A single tyrosine on a helix anchors this site: in the starting model, the antibody's light chain gathers around its ring while the heavy chain reaches for the glutamates nearby. The target is a single-stranded DNA-binding protein from Gammaproteobacteria, possibly just one domain of it, and the binder is an antibody Fv.

Target sequence: MAQRGVNKVILIGTLGQDPEIRYIPNGGAVGRLSIATNESWRDKQTGQQKEQTEWHKVVLFGKLAEIASEYLRKGSQVGTVANSR

Starting design: VH: EVKLEESGGGLVQPGGSMKLSCAASGFTFSEHQMDWVRQSPEKGLEWVAEIESKRLGGATNYAESVKGRFTISRDDSRSVVYLQMNNLKPEDTGIYYCTGRRNRYWGQGTTLTVSS VL: DIVLTQSPASLAVSLGQRATISCRASESFINSLFNAINWFQQKAGQPPKFLIYAASNLASGVPARFSGSGSGTDFSLIIHPVEEDDTAVYFCQQLISDPPTFGGGTKLEIK

Predicted structure:
Amino acid sequence: MAQRGVNKVILIGTLGQDPEIRYIPNGGAVGRLSIATNESWRDKQTGQQKEQTEWHKVVLFGKLAEIASEYLRKGSQVGTVANSR
Amino acid sequence: EVKLEESGGGLVQPGGSMKLSCAASGFTFSEHQMDWVRQSPEKGLEWVAEIESKRLGGATNYAESVKGRFTISRDDSRSVVYLQMNNLKPEDTGIYYCTGRRNRYWGQGTTLTVSS
Amino acid sequence: DIVLTQSPASLAVSLGQRATISCRASESFINSLFNAINWFQQKAGQPPKFLIYAASNLASGVPARFSGSGSGTDFSLIIHPVEEDDTAVYFCQQLISDPPTFGGGTKLEIK
């Protein structure tokens, strides 16, 4: 059986609110994002289309937190589609 | 309407000094990072310096080519960002843009020429 | 430093057609929360104008005929349909890795 490598993480989501950011002296910026993701699939047992919204709390540090606070807003799309194959 | 207006450019001899100013309006200046970006035919667009908002630590960073020679500062009460440039070199020649919100807002630029 | 290589260096596109401008990063952004590639438009005698942030989000006031995509090392700016007013140089920029860097620009002309 072939080695299964790290599978892709597909995270394309939308901010549910503006980023929260604060500065911790000597620790840099800390930002929090609330990201909604939607997935759909066909249920093999019922044949029905299924949809699911998941909420992710993401914490950012340093420069990325600063950039997020400057650029992102409620409704901004974020994430990277990466294929392991 | 966001406005960024640079001033202070001109002709200067190598080894000289120049101070650029940028007056900002139309946004909450004190809450945002300000940057200087320069443009020349030889190097294109080149980030020069940044200064973060005081609330987020007020950190400054510089391009390696200007480190030790340039100093960025801000005056939040006047909504002005400055770039003090010392020991100027011909390769510093270009149009200097003041930018806000991590290059989201751009001024019209001021031209610096370093030539003997 | 991350080098952003734009291609082509210039292109000419007929009115109403599609223009595609590529930006390739010397290192991957796969682990970035958002693809921190911005796009700018610069018309002759003017400063750069902010068009697209985080690879695919339109800046305020930018017409829907502009779009951006990409991930990893490969990013694109697409203009469809191309209009006369789109004659400009287009730059990509990355903000994740210090120092921030710009691509060399792509000149778009309307035939």

Every structure and binding effect here comes from prediction, not measurement. Numbering runs sequentially along each chain, without an antibody numbering scheme. Binder residues are labelled heavy-chain or light-chain, and each design builds on the best design so far.

With heavy-chain p.Leu56Lys in CDR-H2, predicted association is on par with the starting design. The leucine rests against target Ile21, whereas the lysine hydrogen-bonds to target Tyr23 and forms a salt bridge with Glu70. Packing against target Glu66 is lost elsewhere, which may cancel the gain. The edit is not kept.

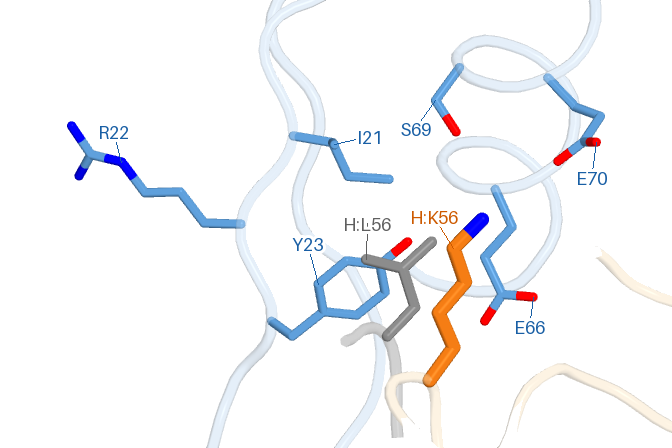
Heavy-chain p.Leu56Lys, with the old side chain gray, the new one orange, and target residues including Ile21, Tyr23 and Glu70 blue. The close-ups each come from a single predicted structure, whose polar contacts are dashed; the text counts only contacts that most of the models share.

Introduced into CDR-L1, light-chain p.Ile30Ser improves predicted affinity. The isoleucine only grazes target Ala82, and the serine has no steady partner. Elsewhere, heavy-chain Arg101 settles against target Glu70, while light-chain Phe34 loses target Val78. A small polar residue may suit a spot with so little to bury, but the contacts offer no clear explanation. The edit carries forward.

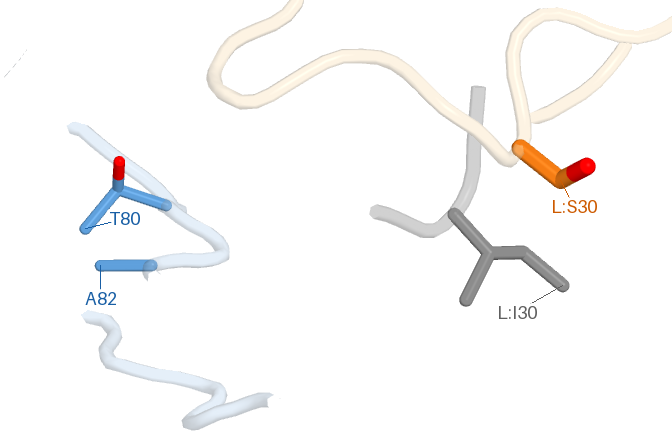
Light-chain p.Ile30Ser beside target Thr80 and Ala82.

Here's what heavy-chain p.Arg102His with light-chain p.Asn38Ser and p.Asn57Leu does: it lowers predicted affinity. Beforehand, heavy-chain Arg102 in CDR-H3 pairs with target Glu66, light-chain Asn38 in CDR-L1 hydrogen-bonds to target Tyr71, and light-chain Asn57 in CDR-L2 bonds to the backbone of target Gln77. The replacements cannot be placed reliably, so the loss of those polar links is only a plausible cause. All three edits are dropped.

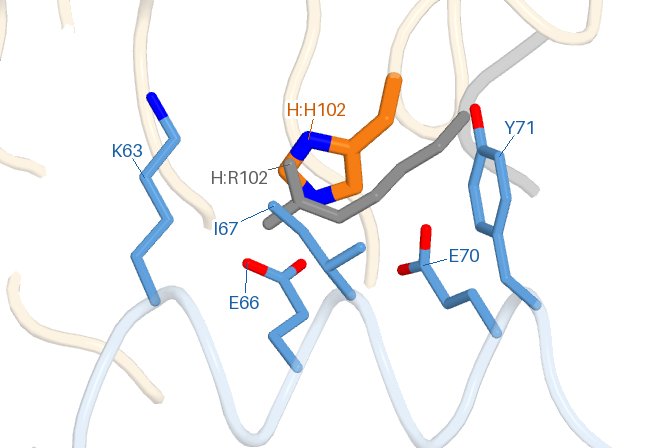
Heavy-chain p.Arg102His with target Glu66, Ile67, Glu70 and Tyr71.

Following heavy-chain p.Gln33Val and p.Arg55Leu plus light-chain p.Gln93Leu, the modelled complex is about equally stable. In CDR-H1, the valine loses the backbone hydrogen bond that glutamine makes to target Glu70. In CDR-H2, the new leucine leans on target Tyr23, which arginine only brushes, while the CDR-L3 edit gives up a faint touch on target Tyr71. The gains and losses seem to balance, and nothing is kept.

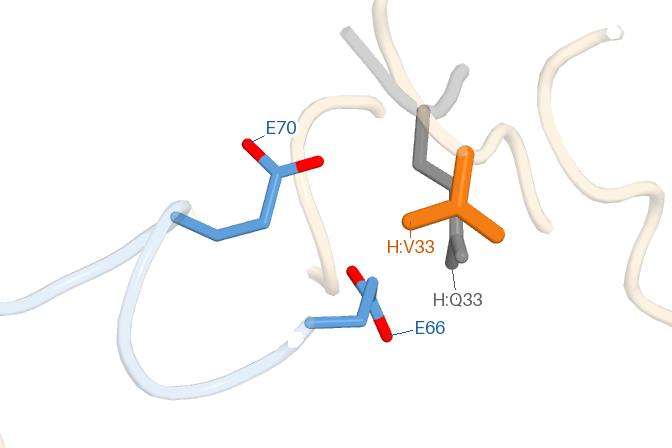
Heavy-chain p.Gln33Val near target Glu66 and Glu70.

If the binder takes heavy-chain p.Arg102Phe with light-chain p.Leu33Met and p.Leu95Ile, it is expected to bind less strongly. The original leucines cover target Leu60 and Leu64 from CDR-L1 and target Tyr71 from CDR-L3. Phenylalanine cannot replace arginine's salt bridge to target Glu66, but the new arrangement is too uncertain to blame any one edit. The best design so far stands.

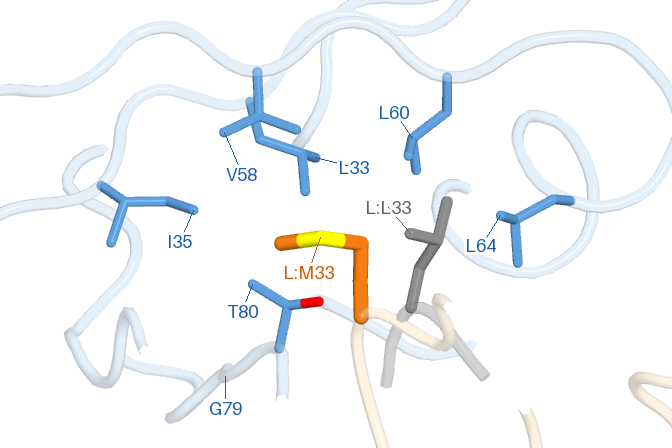
Light-chain p.Leu33Met among target Val58, Leu60 and Leu64.

For heavy-chain p.Arg101Gly and p.Arg102Tyr with light-chain p.Ser32Thr, the affinity prediction points up. In CDR-H3, glycine gives up a salt bridge and a hydrogen bond to target Glu70. The tyrosine lies along target Lys63, Glu66, Ile67 and Tyr71, hydrogen-bonds to Glu66 and retains the backbone bond to Tyr71. It may fit because it still offers the glutamate a polar partner without putting a positive charge beside target Lys63.

The CDR-L1 threonine only skims target Thr80 and Val81, while CDR-H2 gains packing on target Tyr23, Gly28 and Glu66. No edit can take sole credit, and all three carry forward.

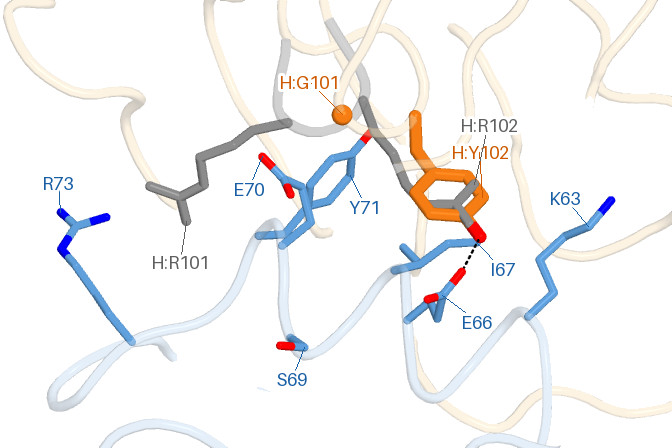
Heavy-chain p.Arg102Tyr and p.Arg101Gly with target Lys63, Glu66, Ile67, Glu70 and Tyr71.

For the binder carrying heavy-chain p.His32Lys and light-chain p.Leu33Val, computed association is favored over the best design so far. In CDR-H1, a histidine that hardly reaches target Glu70 becomes a lysine that forms a salt bridge with it. The valine keeps leucine's contact with target Leu60 and adds Val58. Charge pairing, a snugger hydrophobic fit or both could be responsible, and both edits stay.

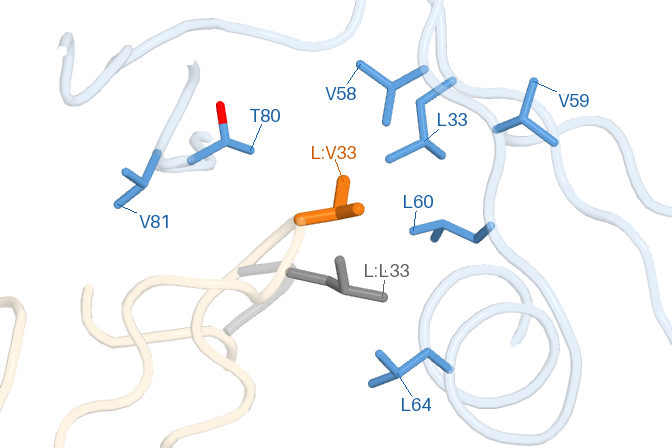
Light-chain p.Leu33Val among target Val58, Leu60 and Thr80.

Introduced together, heavy-chain p.Arg55Phe, p.Gly101Lys and p.Tyr102Asn severely compromise predicted affinity. They remove the arginine resting on target Tyr23, put a long charged side chain where glycine sits near target Glu70, and take away the ring lying along the helix. Asparagine probably cannot cover the same surface, but there is no dependable structure to confirm this or separate the edits. They are discarded.

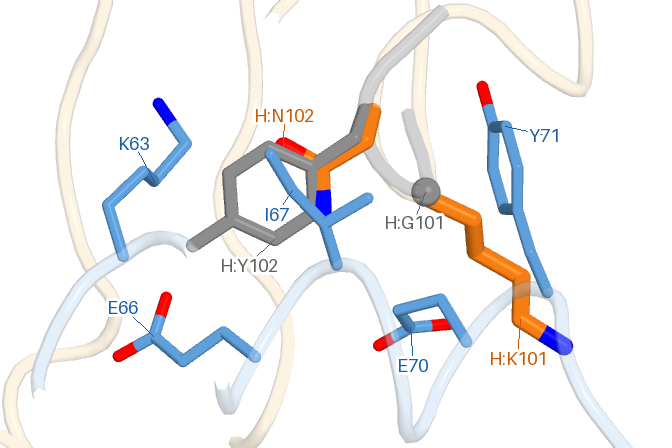
Heavy-chain p.Tyr102Asn and p.Gly101Lys with target Lys63, Glu66, Glu70 and Tyr71.

Combining heavy-chain p.Leu56Lys and p.Tyr105Phe with light-chain p.Asp98Gly leaves predicted affinity about unchanged. The lysine gains a salt bridge to target Glu66 but loses leucine's contact with Gly28 and Ala29, while the CDR-L3 glycine forfeits a salt bridge to target Lys63. Either ring at heavy-chain position 105 in CDR-H3 merely grazes target Glu70. It looks like one charge pair traded for another, and the edits are left behind.

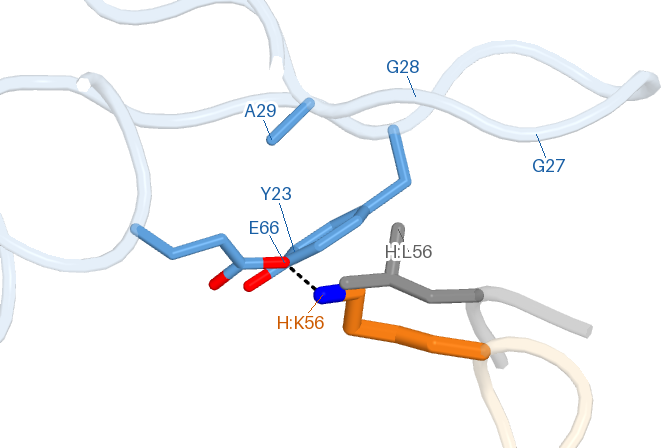
Heavy-chain p.Leu56Lys with target Tyr23, Gly28, Ala29 and Glu66.

After heavy-chain p.Ser53Asn in CDR-H2, the complex is predicted to be about as stable as before. The serine has no lasting contact in this comparison, and the longer asparagine hydrogen-bonds to target Glu66. Such a bond may do little more than replace one with water. The serine stays.

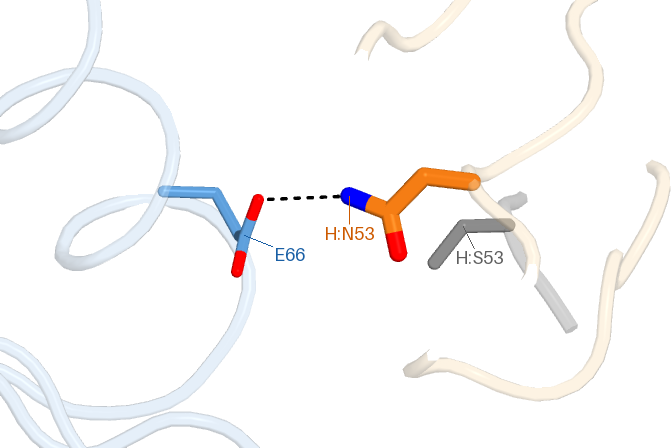
Heavy-chain p.Ser53Asn beside target Glu66.

Edited by light-chain p.Phe34Asn in CDR-L1, the binder is expected to hold the target less strongly. The phenylalanine nestles among target Leu60, Leu64, Ile67, Ala68, Leu72 and Val78, a hydrophobic patch that the small, polar asparagine scarcely reaches. Light-chain Asn38 and heavy-chain Tyr102 also lose packing on target Tyr71, suggesting that the ring both fills the patch and steadies its surroundings. The edit is rejected.

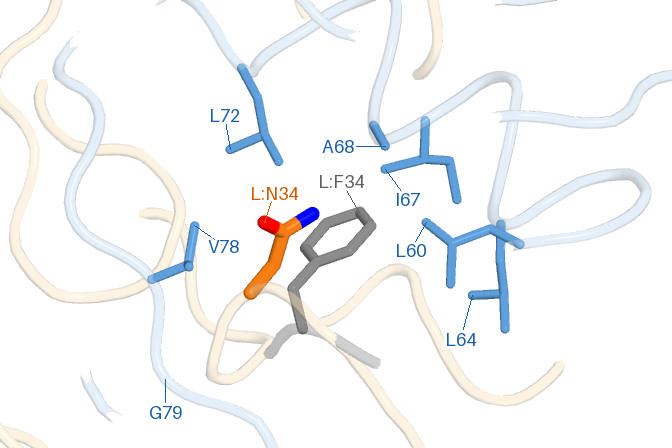
Light-chain p.Phe34Asn with target Leu64, Ile67, Ala68, Leu72 and Val78.

For heavy-chain p.Leu56His with light-chain p.Asn38Arg, the affinity prediction points down. The histidine keeps target Ala29 and Glu66 but lets go of Tyr23 and Gly28. The arginine preserves asparagine's hydrogen bond and packing with target Tyr71, yet heavy-chain Tyr102 and light-chain Leu95 stop pressing against that residue, perhaps through crowding. Either edit could be at fault, and neither is kept.

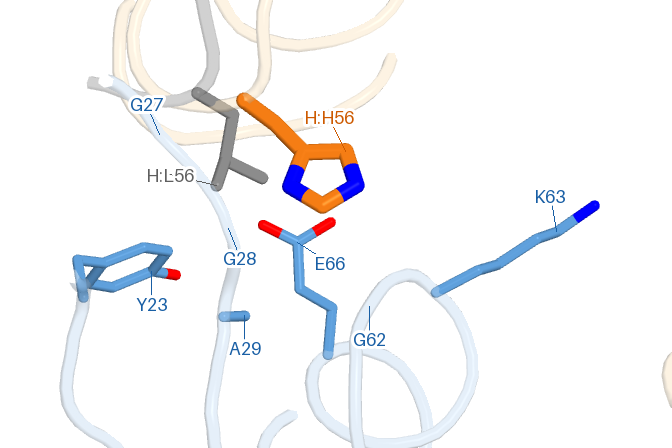
Heavy-chain p.Leu56His with target Tyr23, Gly28, Ala29 and Glu66.

With light-chain p.Ser56Gly and p.Leu95Phe, modelled association is on par with the best design so far. The CDR-L2 serine has only a glancing contact with target Gln77 to lose. In CDR-L3, phenylalanine meets target Ile67 and Tyr71 just as leucine does, so the extra bulk finds no new partner. Both edits are set aside.

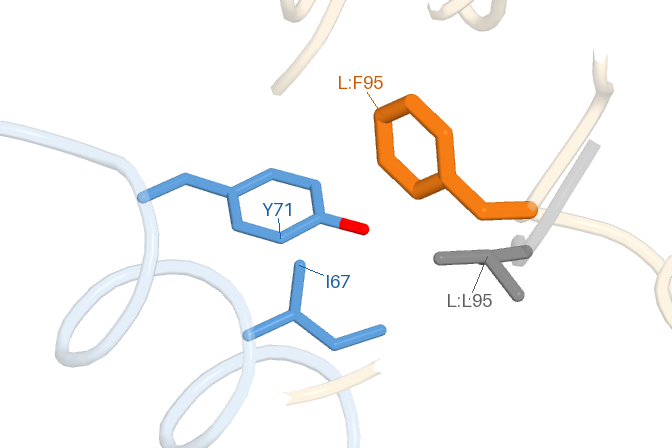
Light-chain p.Leu95Phe beside target Ile67 and Tyr71.

Introduced alone, heavy-chain p.Leu56Met gives better predicted affinity. Methionine retains leucine's contacts with target Tyr23, Gly28, Ala29 and Glu66 and extends to Gly62, while heavy-chain Arg55 gains a hydrogen bond to target Tyr23. A flexible, uncharged side chain seems to suit this space between strands and helix. Lysine is flexible too, but its charge may be costly to tuck in. The methionine carries forward.

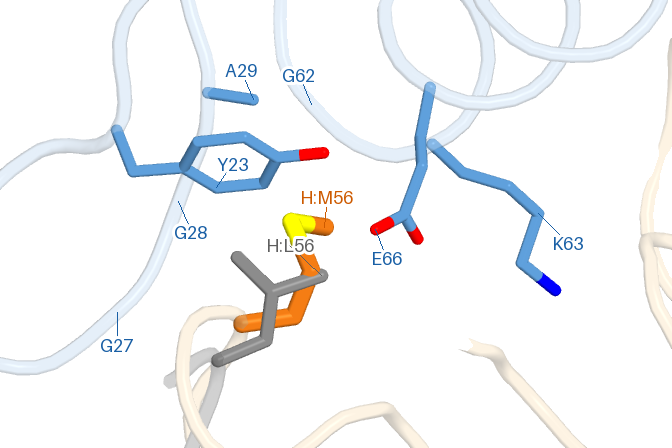
Heavy-chain p.Leu56Met with target Tyr23, Gly28, Ala29, Gly62 and Glu66.

Here's what heavy-chain p.Arg55Lys and p.Arg104Lys do alongside light-chain p.Asn31Lys: they leave computed affinity about where it is. Heavy-chain Lys55 still rests on target Tyr23 but lacks the hydrogen bond. In CDR-H3, heavy-chain Lys104 keeps arginine's salt bridge to target Glu70 and adds packing on Tyr71. The CDR-L1 edit loses only faint contacts with target Val81 and Asn83. These small trades appear to even out, and none is adopted.

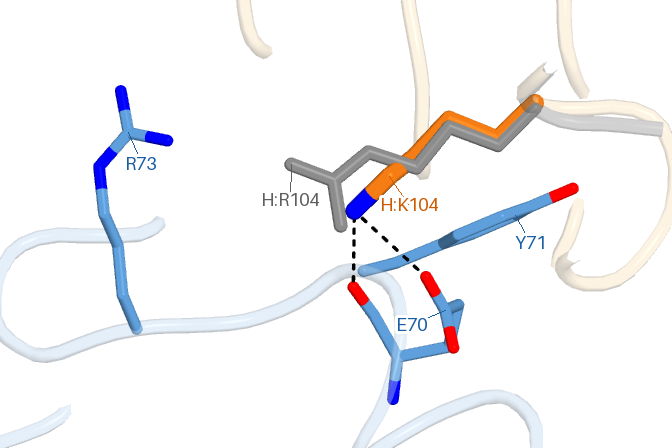
Heavy-chain p.Arg104Lys with target Glu70, Tyr71 and Arg73.

Following heavy-chain p.Arg104Lys by itself, the predicted complex is about equally stable. Both side chains pair with target Glu70, hydrogen-bond to its backbone and sit near the like charge of target Arg73. Lysine's added contact with target Tyr71 brings no evident benefit, so the two seem interchangeable here. The arginine stays.

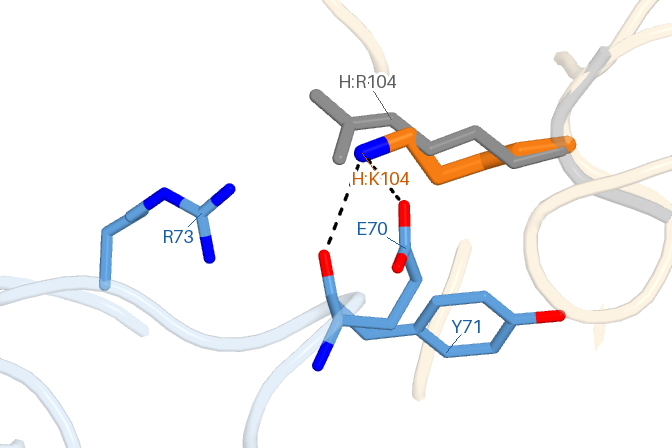
Heavy-chain p.Arg104Lys beside target Glu70, Tyr71 and Arg73.

The best design overall carries heavy-chain p.His32Lys, p.Leu56Met, p.Arg101Gly and p.Arg102Tyr, with light-chain p.Ile30Ser, p.Ser32Thr and p.Leu33Val. It is predicted to bind far better than the starting design, though confidence in its modelled interface is only moderate.

Final design: VH: EVKLEESGGGLVQPGGSMKLSCAASGFTFSEKQMDWVRQSPEKGLEWVAEIESKRMGGATNYAESVKGRFTISRDDSRSVVYLQMNNLKPEDTGIYYCTGGYNRYWGQGTTLTVSS VL: DIVLTQSPASLAVSLGQRATISCRASESFSNTVFNAINWFQQKAGQPPKFLIYAASNLASGVPARFSGSGSGTDFSLIIHPVEEDDTAVYFCQQLISDPPTFGGGTKLEIK

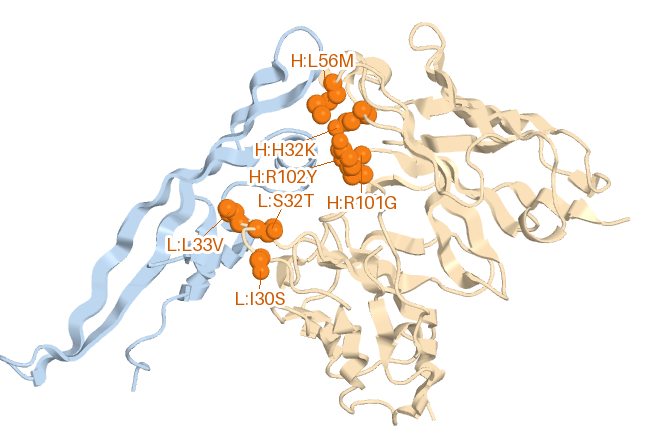
The whole final complex, with the target pale blue, the binder pale orange and the side chains that differ from the start as orange spheres.

So what does this target want? On the light-chain side, the predictions favor hydrophobic cover: a large nonpolar side chain like light-chain Phe34 against target Leu64, Ile67, Ala68 and Leu72, with compact light-chain Val33 next door on target Val58. Target Tyr71 is enclosed by light-chain Phe50, Tyr53 and Leu95, where phenylalanine also appears acceptable, and takes a hydrogen bond from light-chain Asn38.

On the heavy-chain side, they favor methionine at position 56, between the target's strands and helix. With less certainty, because the edits come in groups, they favor heavy-chain Tyr102 beside a small Gly101, offering a ring to the helix and a hydrogen bond to target Glu66. Positive charges at heavy-chain positions 32 and 104 meet target Glu70, while heavy-chain Glu50 and light-chain Asp98 answer target Lys63.

The predictions argue against a small polar residue at light-chain position 34. More tentatively, they discourage replacing light-chain Asn38 or putting histidine, phenylalanine or asparagine at heavy-chain position 102. They also give little reward for a new hydrogen bond or salt bridge from CDR-H2 to the target's glutamates, especially when existing packing is given up to make it.